Design review: a nanobody against a type 1 copper domain protein from Nitrososphaerota

The target is a blue (type 1) copper domain-containing protein from Nitrososphaerota, and the sequence used here may be only one domain of it. Proteins of this class typically carry electrons.

Target sequence: MEEAPMEEAPMEEAPMEPETVEVSIPKGTSTPGCEANEKCFIPSTVTTSVGSTVIWTNDDSAAHTVTSGTAVNGPDGVFDSSILMSGKTFEHTFDEAGSYDYFCVVHPWMTGKVIVV

The binder is a nanobody of 124 residues, numbered sequentially along the chain shown rather than by an antibody scheme; the target is numbered the same way.

Starting design: QVQLVESGGGLVQPGGSLRLSCAASGFTVSDYDMGWFRQDPGKEREFVAALLSIGDYTAYADSVKGRFTISRDNAKNTLYLQMNNPKPEDTAVYYCARIDNVDTLGEPDEYNYWGQGTQVTVSS

The binding calls below rest on scores taken from predicted interfaces, so structures and outcomes alike are computed, not measured. Whether any of these designs really binds is unknown.

In its predicted pose, the starting design reaches the target mainly with CDR2 and CDR3. In CDR2, binder residue Y57 is the busiest: it lies against target residues T65, D80, S82, I83 and V105 and hydrogen-bonds to D80. Nearby, L52 rests on I83, I54 on V105, and A59 on I83 and M85, while the backbone of T58 hydrogen-bonds to S82 and I83. In CDR3, V102 sits against V106, L105 covers I83 and M85, and D103 touches A62 and hydrogen-bonds to H107. Just past CDR2, framework residue D62 forms a salt bridge with K88. The target surface is therefore mostly greasy, with a few polar anchor points.

Each variant below places one swap on the running best, and a swap is carried forward only when it is predicted to improve binding.

1. The first variant is G55L, in CDR2. G55L is predicted to be favorable for binding, by a plain margin, and it becomes part of the running best. Glycine has no side chain and makes no steady contact with the target here. The new leucine lightly touches G74, P75, F103 and V105. Elsewhere, the backbones of Y60 and D103 gain hydrogen bonds to S82 and A63, while L52, I54 and Y57 each give up a contact. A likely reason for the gain is that leucine offers a greasy side chain to a largely nonpolar patch, though the shifts elsewhere may contribute.

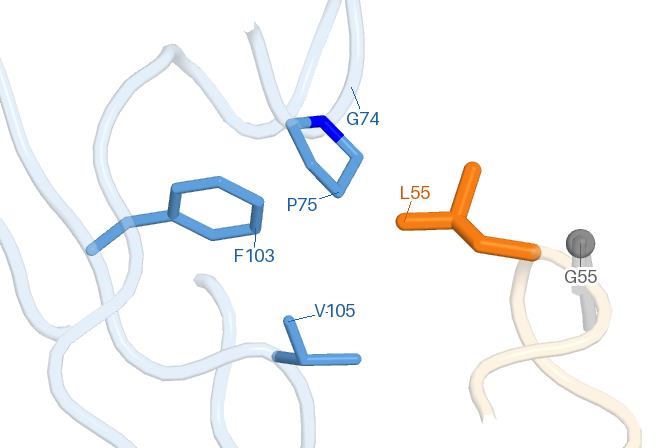
Close-up of G55L, with the old side chain in gray, the new one in orange and target residues G74, P75, F103 and V105 in blue. Throughout, dashed lines are the polar contacts of just the one model drawn; only those that persist from model to model count as bonds in the text.

2. The next variant is G106D, in CDR3. Binding to the target under G106D is predicted to be preserved, at about the level of the running best, so the swap is not kept. G106 brushes M85, and D106 makes a firmer contact with the same residue. L52, I54 and L55 also pick up contacts with I83, V105 and P75, but the backbone hydrogen bonds from Y60 to S82 and from D103 to A63 disappear. These gains and losses may roughly cancel, since a charged aspartate has little to offer a greasy methionine.

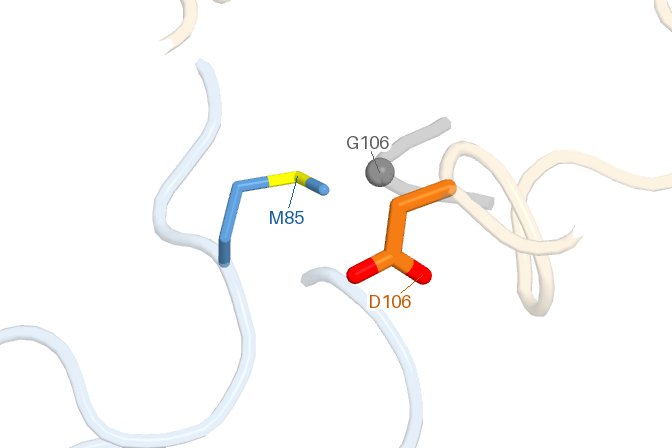
Close-up of G106D beside target residue M85.

3. This variant is L105Y, also in CDR3. All told, the L105Y variant is predicted to bind the target much more weakly, and L105 stays. The listed contacts do not show why: leucine lies against I83 and M85, and so does the tyrosine that replaces it. Tyrosine is larger and carries a polar hydroxyl, so it may suit this greasy spot less well, but that is an inference from chemistry rather than something the contacts reveal.

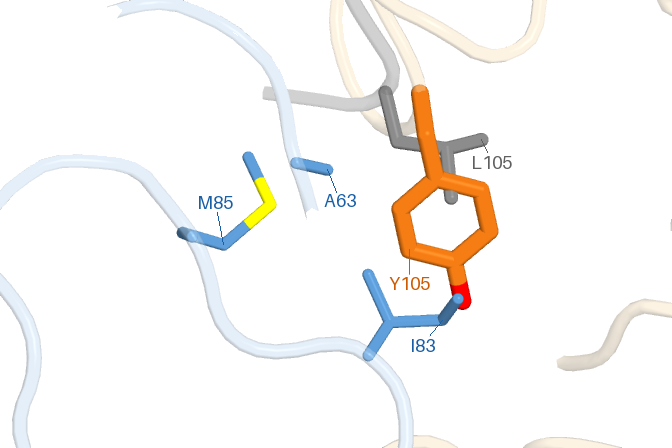
Close-up of L105Y, with target residues A63, I83 and M85.

4. Here the swap is D103Y, in CDR3. Affinity after D103Y is predicted to stand far below that of the running best, so D103 is retained. The aspartate does several jobs at once: it touches A62, its backbone hydrogen-bonds with the backbone of A63, and it hydrogen-bonds to H107. The model finds no reliable placement for the tyrosine, so its own contacts cannot be read. The swap removes a compact, negatively charged group and puts in a bulky aromatic one, which probably cannot stand in for it.

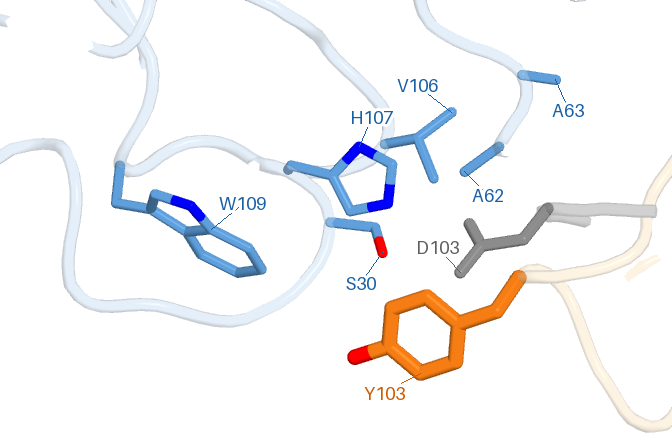
Close-up of D103Y laid onto the earlier design's pose, with target residues S30, A62, A63, V106, H107 and W109.

5. This variant is Y111F, near the end of CDR3. When Y111F is introduced into the running best, binding to the target is predicted to improve plainly, and the swap is carried forward alongside G55L. Neither the tyrosine nor the phenylalanine makes a steady contact with the target. The one listed change is elsewhere: binder framework residue F47 now rests on I83. The swap removes only a hydroxyl, so any benefit is probably indirect, perhaps through the way the binder's own residues pack; the contacts do not settle it.

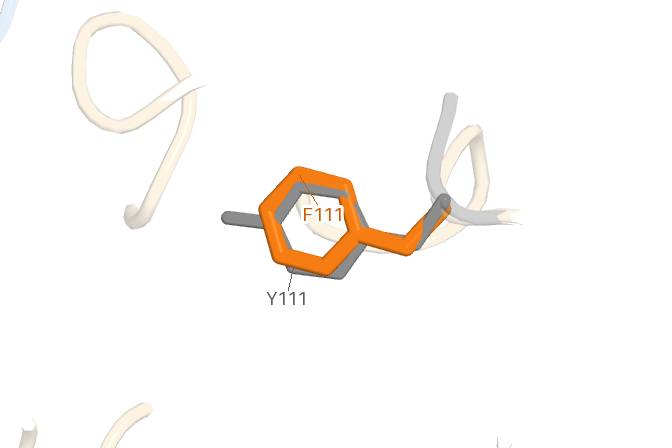
Close-up of Y111F, where no target residue is close enough to be drawn.

6. The swap is now V102L, in CDR3. The predicted change in binding for V102L is a large decrease, and V102 stays. Valine and leucine both lie against V106, so the direct contact survives. What goes missing is the backbone hydrogen bond between neighboring D103 and A63. Leucine is longer than valine, and the extra length may disturb the loop at this point.

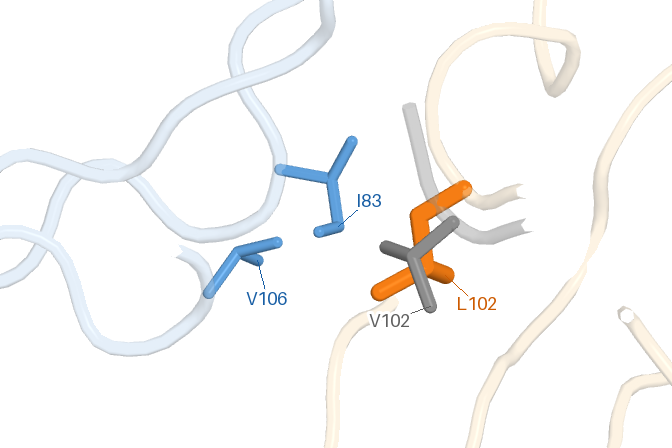
Close-up of V102L, with target residues I83 and V106.

7. This variant is I54L, in CDR2. I54L is predicted to be unfavorable for binding, by a plain margin, and it is dropped. I54 only grazes V105 and P108, whereas L54 rests more firmly on both. On contacts alone this looks like a gain, so they do not explain the result. The two side chains are equally greasy and equal in size but branch at different points, which leaves shape as a possible cause.

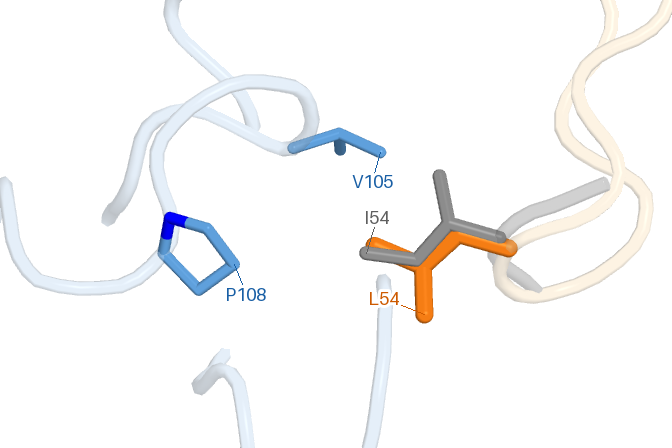
Close-up of I54L, with target residues V105 and P108.

8. The same position is tried again with I54R. Binding to the target under I54R is predicted to be severely impaired, so I54 is kept. The arginine is not idle: its side chain hydrogen-bonds to the backbone of V105 and lies against P108, where isoleucine touches both only lightly. Even so, the new bond does not pay for the change. A plausible reason is the cost of placing a long, charged side chain in mostly nonpolar surroundings.

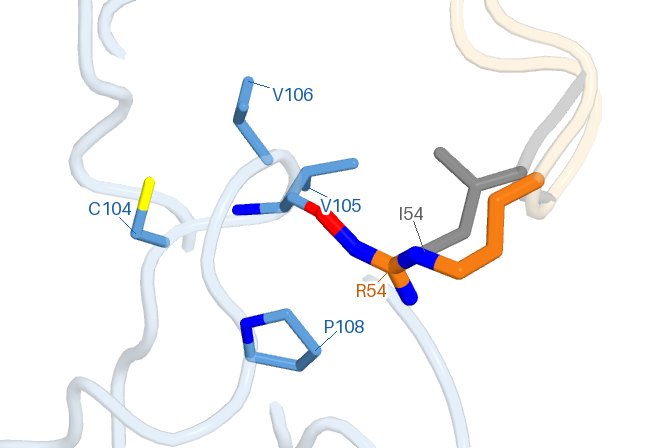
Close-up of I54R, with target residues C104, V105, V106 and P108.

9. Next comes T58E, in CDR2. All told, the T58E variant is predicted to bind the target no differently from the running best, and the threonine stays. T58 makes only slight contact with S82, and E58 does the same. With so little resting on this side chain, adding a negative charge appears to cost nothing and gain nothing.

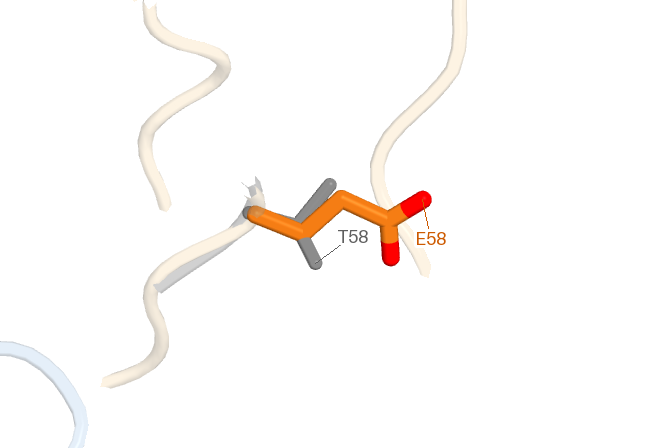
Close-up of T58E, where no target residue is close enough to be drawn.

10. This variant is L55I, which revisits the leucine brought in by the first swap. Affinity after L55I is predicted to stand plainly below that of the running best, so L55 remains. Leucine spreads light contact over G74, P75, F103 and V105. Isoleucine makes a firmer contact with V105 but is not listed against the other three. Since the two are equally greasy, the difference probably lies in shape, with leucine reaching more of the patch.

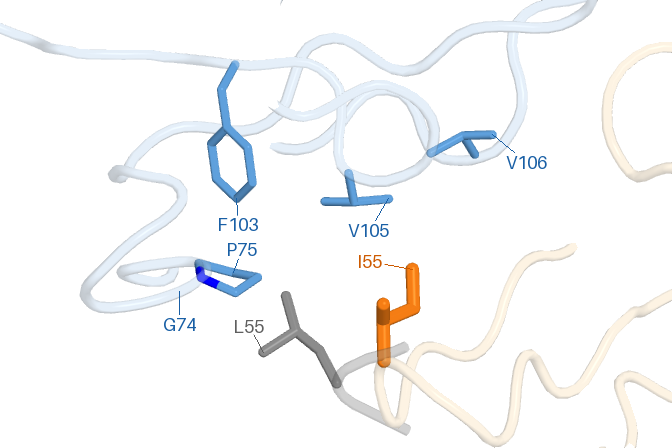
Close-up of L55I, with target residues G74, P75, F103, V105 and V106.

11. The swap here is Y57H, in CDR2. When Y57H is introduced into the running best, binding to the target is predicted to decline sharply, and Y57 stays. The tyrosine lies against T65, D80 and V105 and hydrogen-bonds to D80. The histidine has no dependable modelled position, so its contacts are unknown. Histidine is aromatic and polar too, but it is smaller, and it may not cover the same ground.

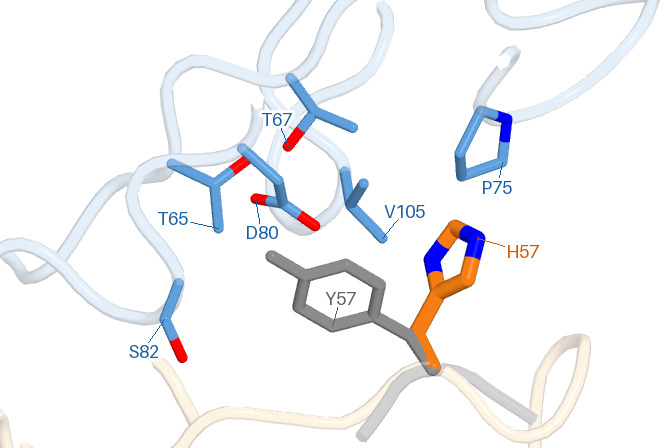
Close-up of Y57H laid onto the earlier design's pose, with target residues T65, T67, P75, D80, S82 and V105.

12. This variant is A59Y, in CDR2. The predicted change in binding for A59Y is a large decrease, so the alanine is retained. A59 is a small residue resting directly on I83. The tyrosine in its place cannot be positioned with confidence. The likeliest reason is size: a side chain already against the target leaves little room for a much larger one.

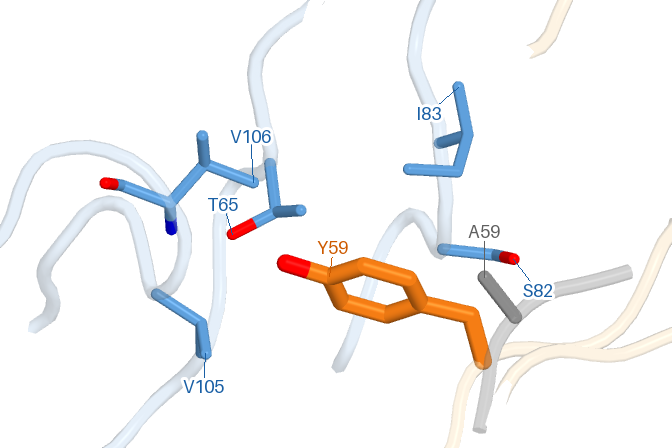
Close-up of A59Y, with target residues T65, S82, I83, V105 and V106.

13. Position 58 returns with T58Y. T58Y is predicted to be unfavorable for binding, by a plain margin, and it is not kept. As with the glutamate tried here, the listed contact is the same before and after, a slight touch on S82, so the contacts do not account for the drop. Tyrosine is bulkier than either threonine or glutamate, and that bulk may be what the site tolerates poorly.

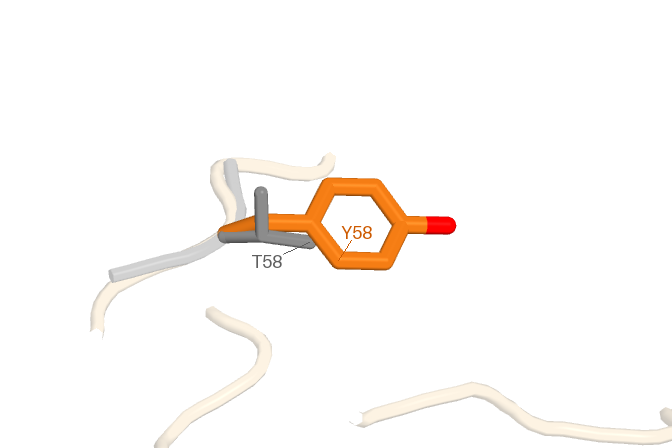
Close-up of T58Y, where no target residue is close enough to be drawn.

14. Position 59 is tested again with A59R. Binding to the target under A59R is predicted to be severely impaired, and A59 stays. The alanine's contact with I83 is replaced by an arginine that the model cannot place reliably. Arginine is long and charged where tyrosine is aromatic, yet both fall far short, which again points to size as the shared problem.

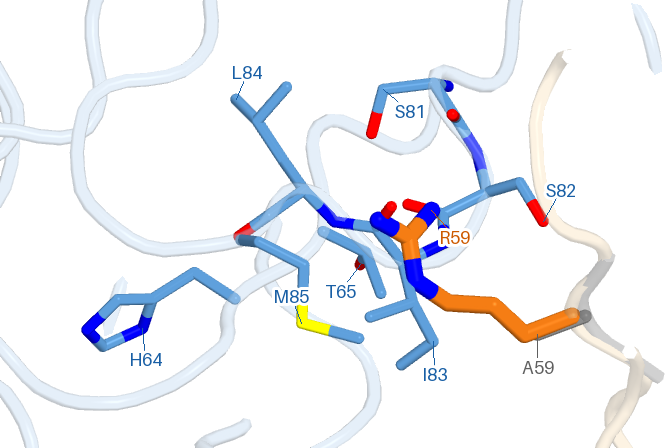
Close-up of A59R laid onto the earlier design's pose, with target residues H64, T65, S81, S82, I83, L84 and M85.

15. The swap is L105D, back in CDR3. All told, the L105D variant is predicted to bind the target much more weakly, and L105 is kept. Leucine covers I83 and M85, both greasy. Aspartate is shorter and negatively charged, and its position in the model is too uncertain to read. Trading a greasy side chain for a charged one against such neighbors is a likely cause of the loss.

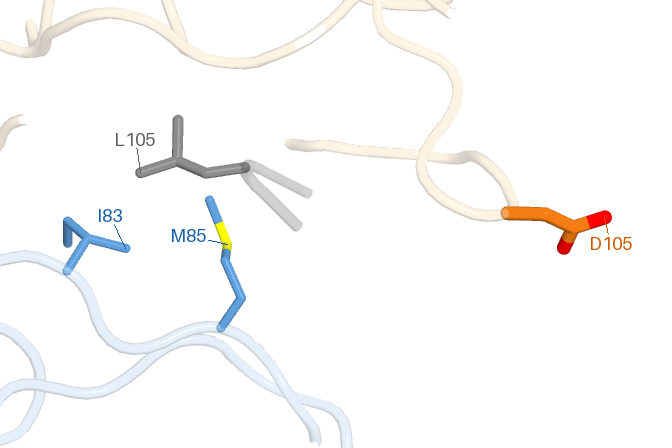
Close-up of L105D laid onto the earlier design's pose, with target residues I83 and M85.

16. This variant is V102I. Affinity after V102I is predicted to stand plainly below that of the running best, though the drop is smaller than with leucine at the same position. V102 remains. Isoleucine keeps the contact with V106, so the listed contacts offer no explanation. Both replacements are larger than valine, which suggests that space is limited here.

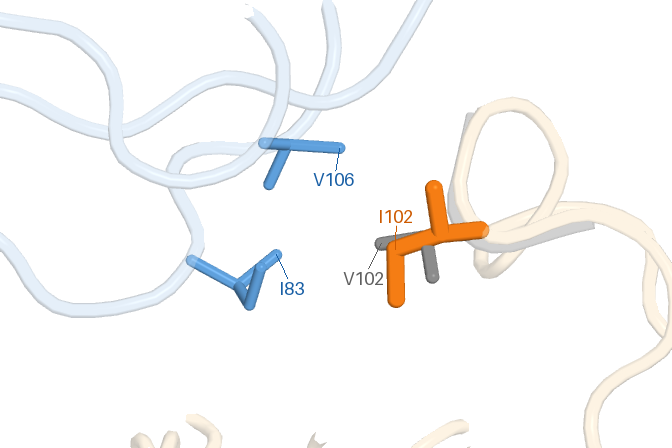
Close-up of V102I, with target residues I83 and V106.

17. Position 103 is tried once more, with D103T. When D103T is introduced into the running best, binding to the target is predicted to decline sharply, so the aspartate stays. This variant is informative because much survives: T103 still touches A62, and its backbone still hydrogen-bonds with that of A63. The hydrogen bond to H107 is gone, and F47 also loses its contact with I83. Threonine is polar but uncharged, so the loss probably reflects the missing acidic group, at least in part.

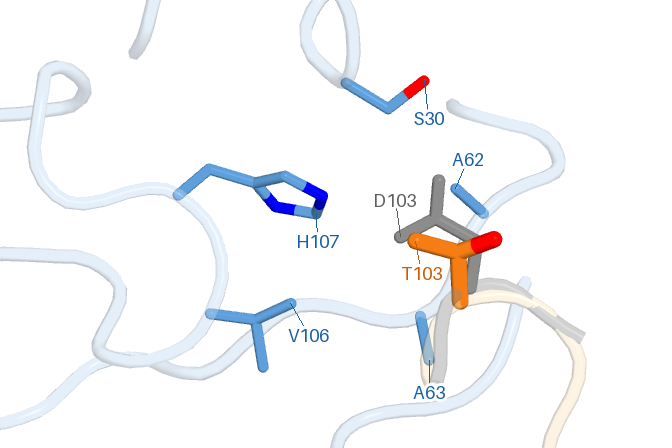
Close-up of D103T, with target residues S30, A62, A63, V106 and H107.

18. The swap is Y57K, in CDR2. The predicted change in binding for Y57K is a large decrease, and Y57 is kept. Lysine forms a salt bridge with D80 and lies against I83 and V105, and L52, I54 and L55 gain contacts too. Against that, the contact with T65 goes, as do F47's contact with I83 and the backbone hydrogen bonds from Y60 to S82 and D103 to A63. Lysine supplies charge but no aromatic ring, so pairing with D80 is apparently not enough.

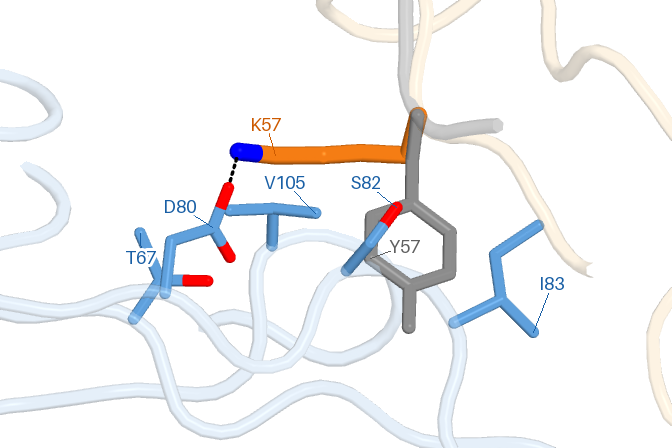
Close-up of Y57K, with the old binder laid onto the new pose and target residues T67, D80, S82, I83 and V105.

The overall best is the starting design with two swaps, G55L and Y111F, and it is predicted to bind far better than the start.

Final design: QVQLVESGGGLVQPGGSLRLSCAASGFTVSDYDMGWFRQDPGKEREFVAALLSILDYTAYADSVKGRFTISRDNAKNTLYLQMNNPKPEDTAVYYCARIDNVDTLGEPDEFNYWGQGTQVTVSS

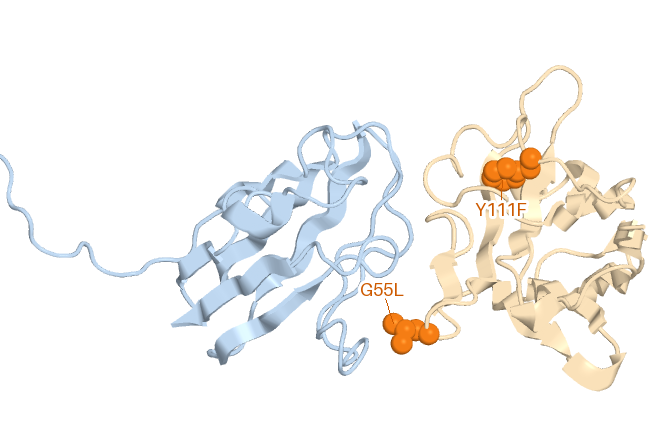
The whole final complex, with the target in pale blue, the binder in pale orange and the side chains that differ from the start as orange spheres.

What the predictions favor on this target is a greasy, closely fitted surface held by a few polar anchors. The center is I83 and M85, covered by L105 and F47 of the binder, with A59 also on I83. Position 105 wants leucine; tyrosine and aspartate both fare far worse. Position 59 wants something small, as tyrosine and arginine both cost a great deal. Position 102, against V106, favors valine over its larger relatives, isoleucine and leucine.

The polar anchors are just as demanding. Position 57 favors tyrosine, which combines an aromatic ring with a hydrogen bond to D80; histidine and lysine do not replace it. Position 103 favors aspartate, which bonds to H107 while its backbone pairs with A63. The backbone bond alone does not rescue threonine. The backbone of Y60 also reaches S82 in the final model, a contact worth watching when nearby residues change.

Around the edge, shape matters as well as greasiness. Position 55 favors leucine over both glycine and isoleucine, and position 54 favors isoleucine over leucine and, by a wider margin, arginine. Position 58 accepts threonine or glutamate but not tyrosine, and position 106 tolerates aspartate without rewarding it. Phenylalanine is preferred to tyrosine at 111, though it makes no steady contact with the target and the reason stays open.

The main things to avoid are bulk at 59 and 102, charge at 105 or 54, and any swap that gives up the anchors at 57 or 103. A new contact is not proof of a better binder: I54R, I54L and Y57K all gain contacts and are still predicted to bind more weakly.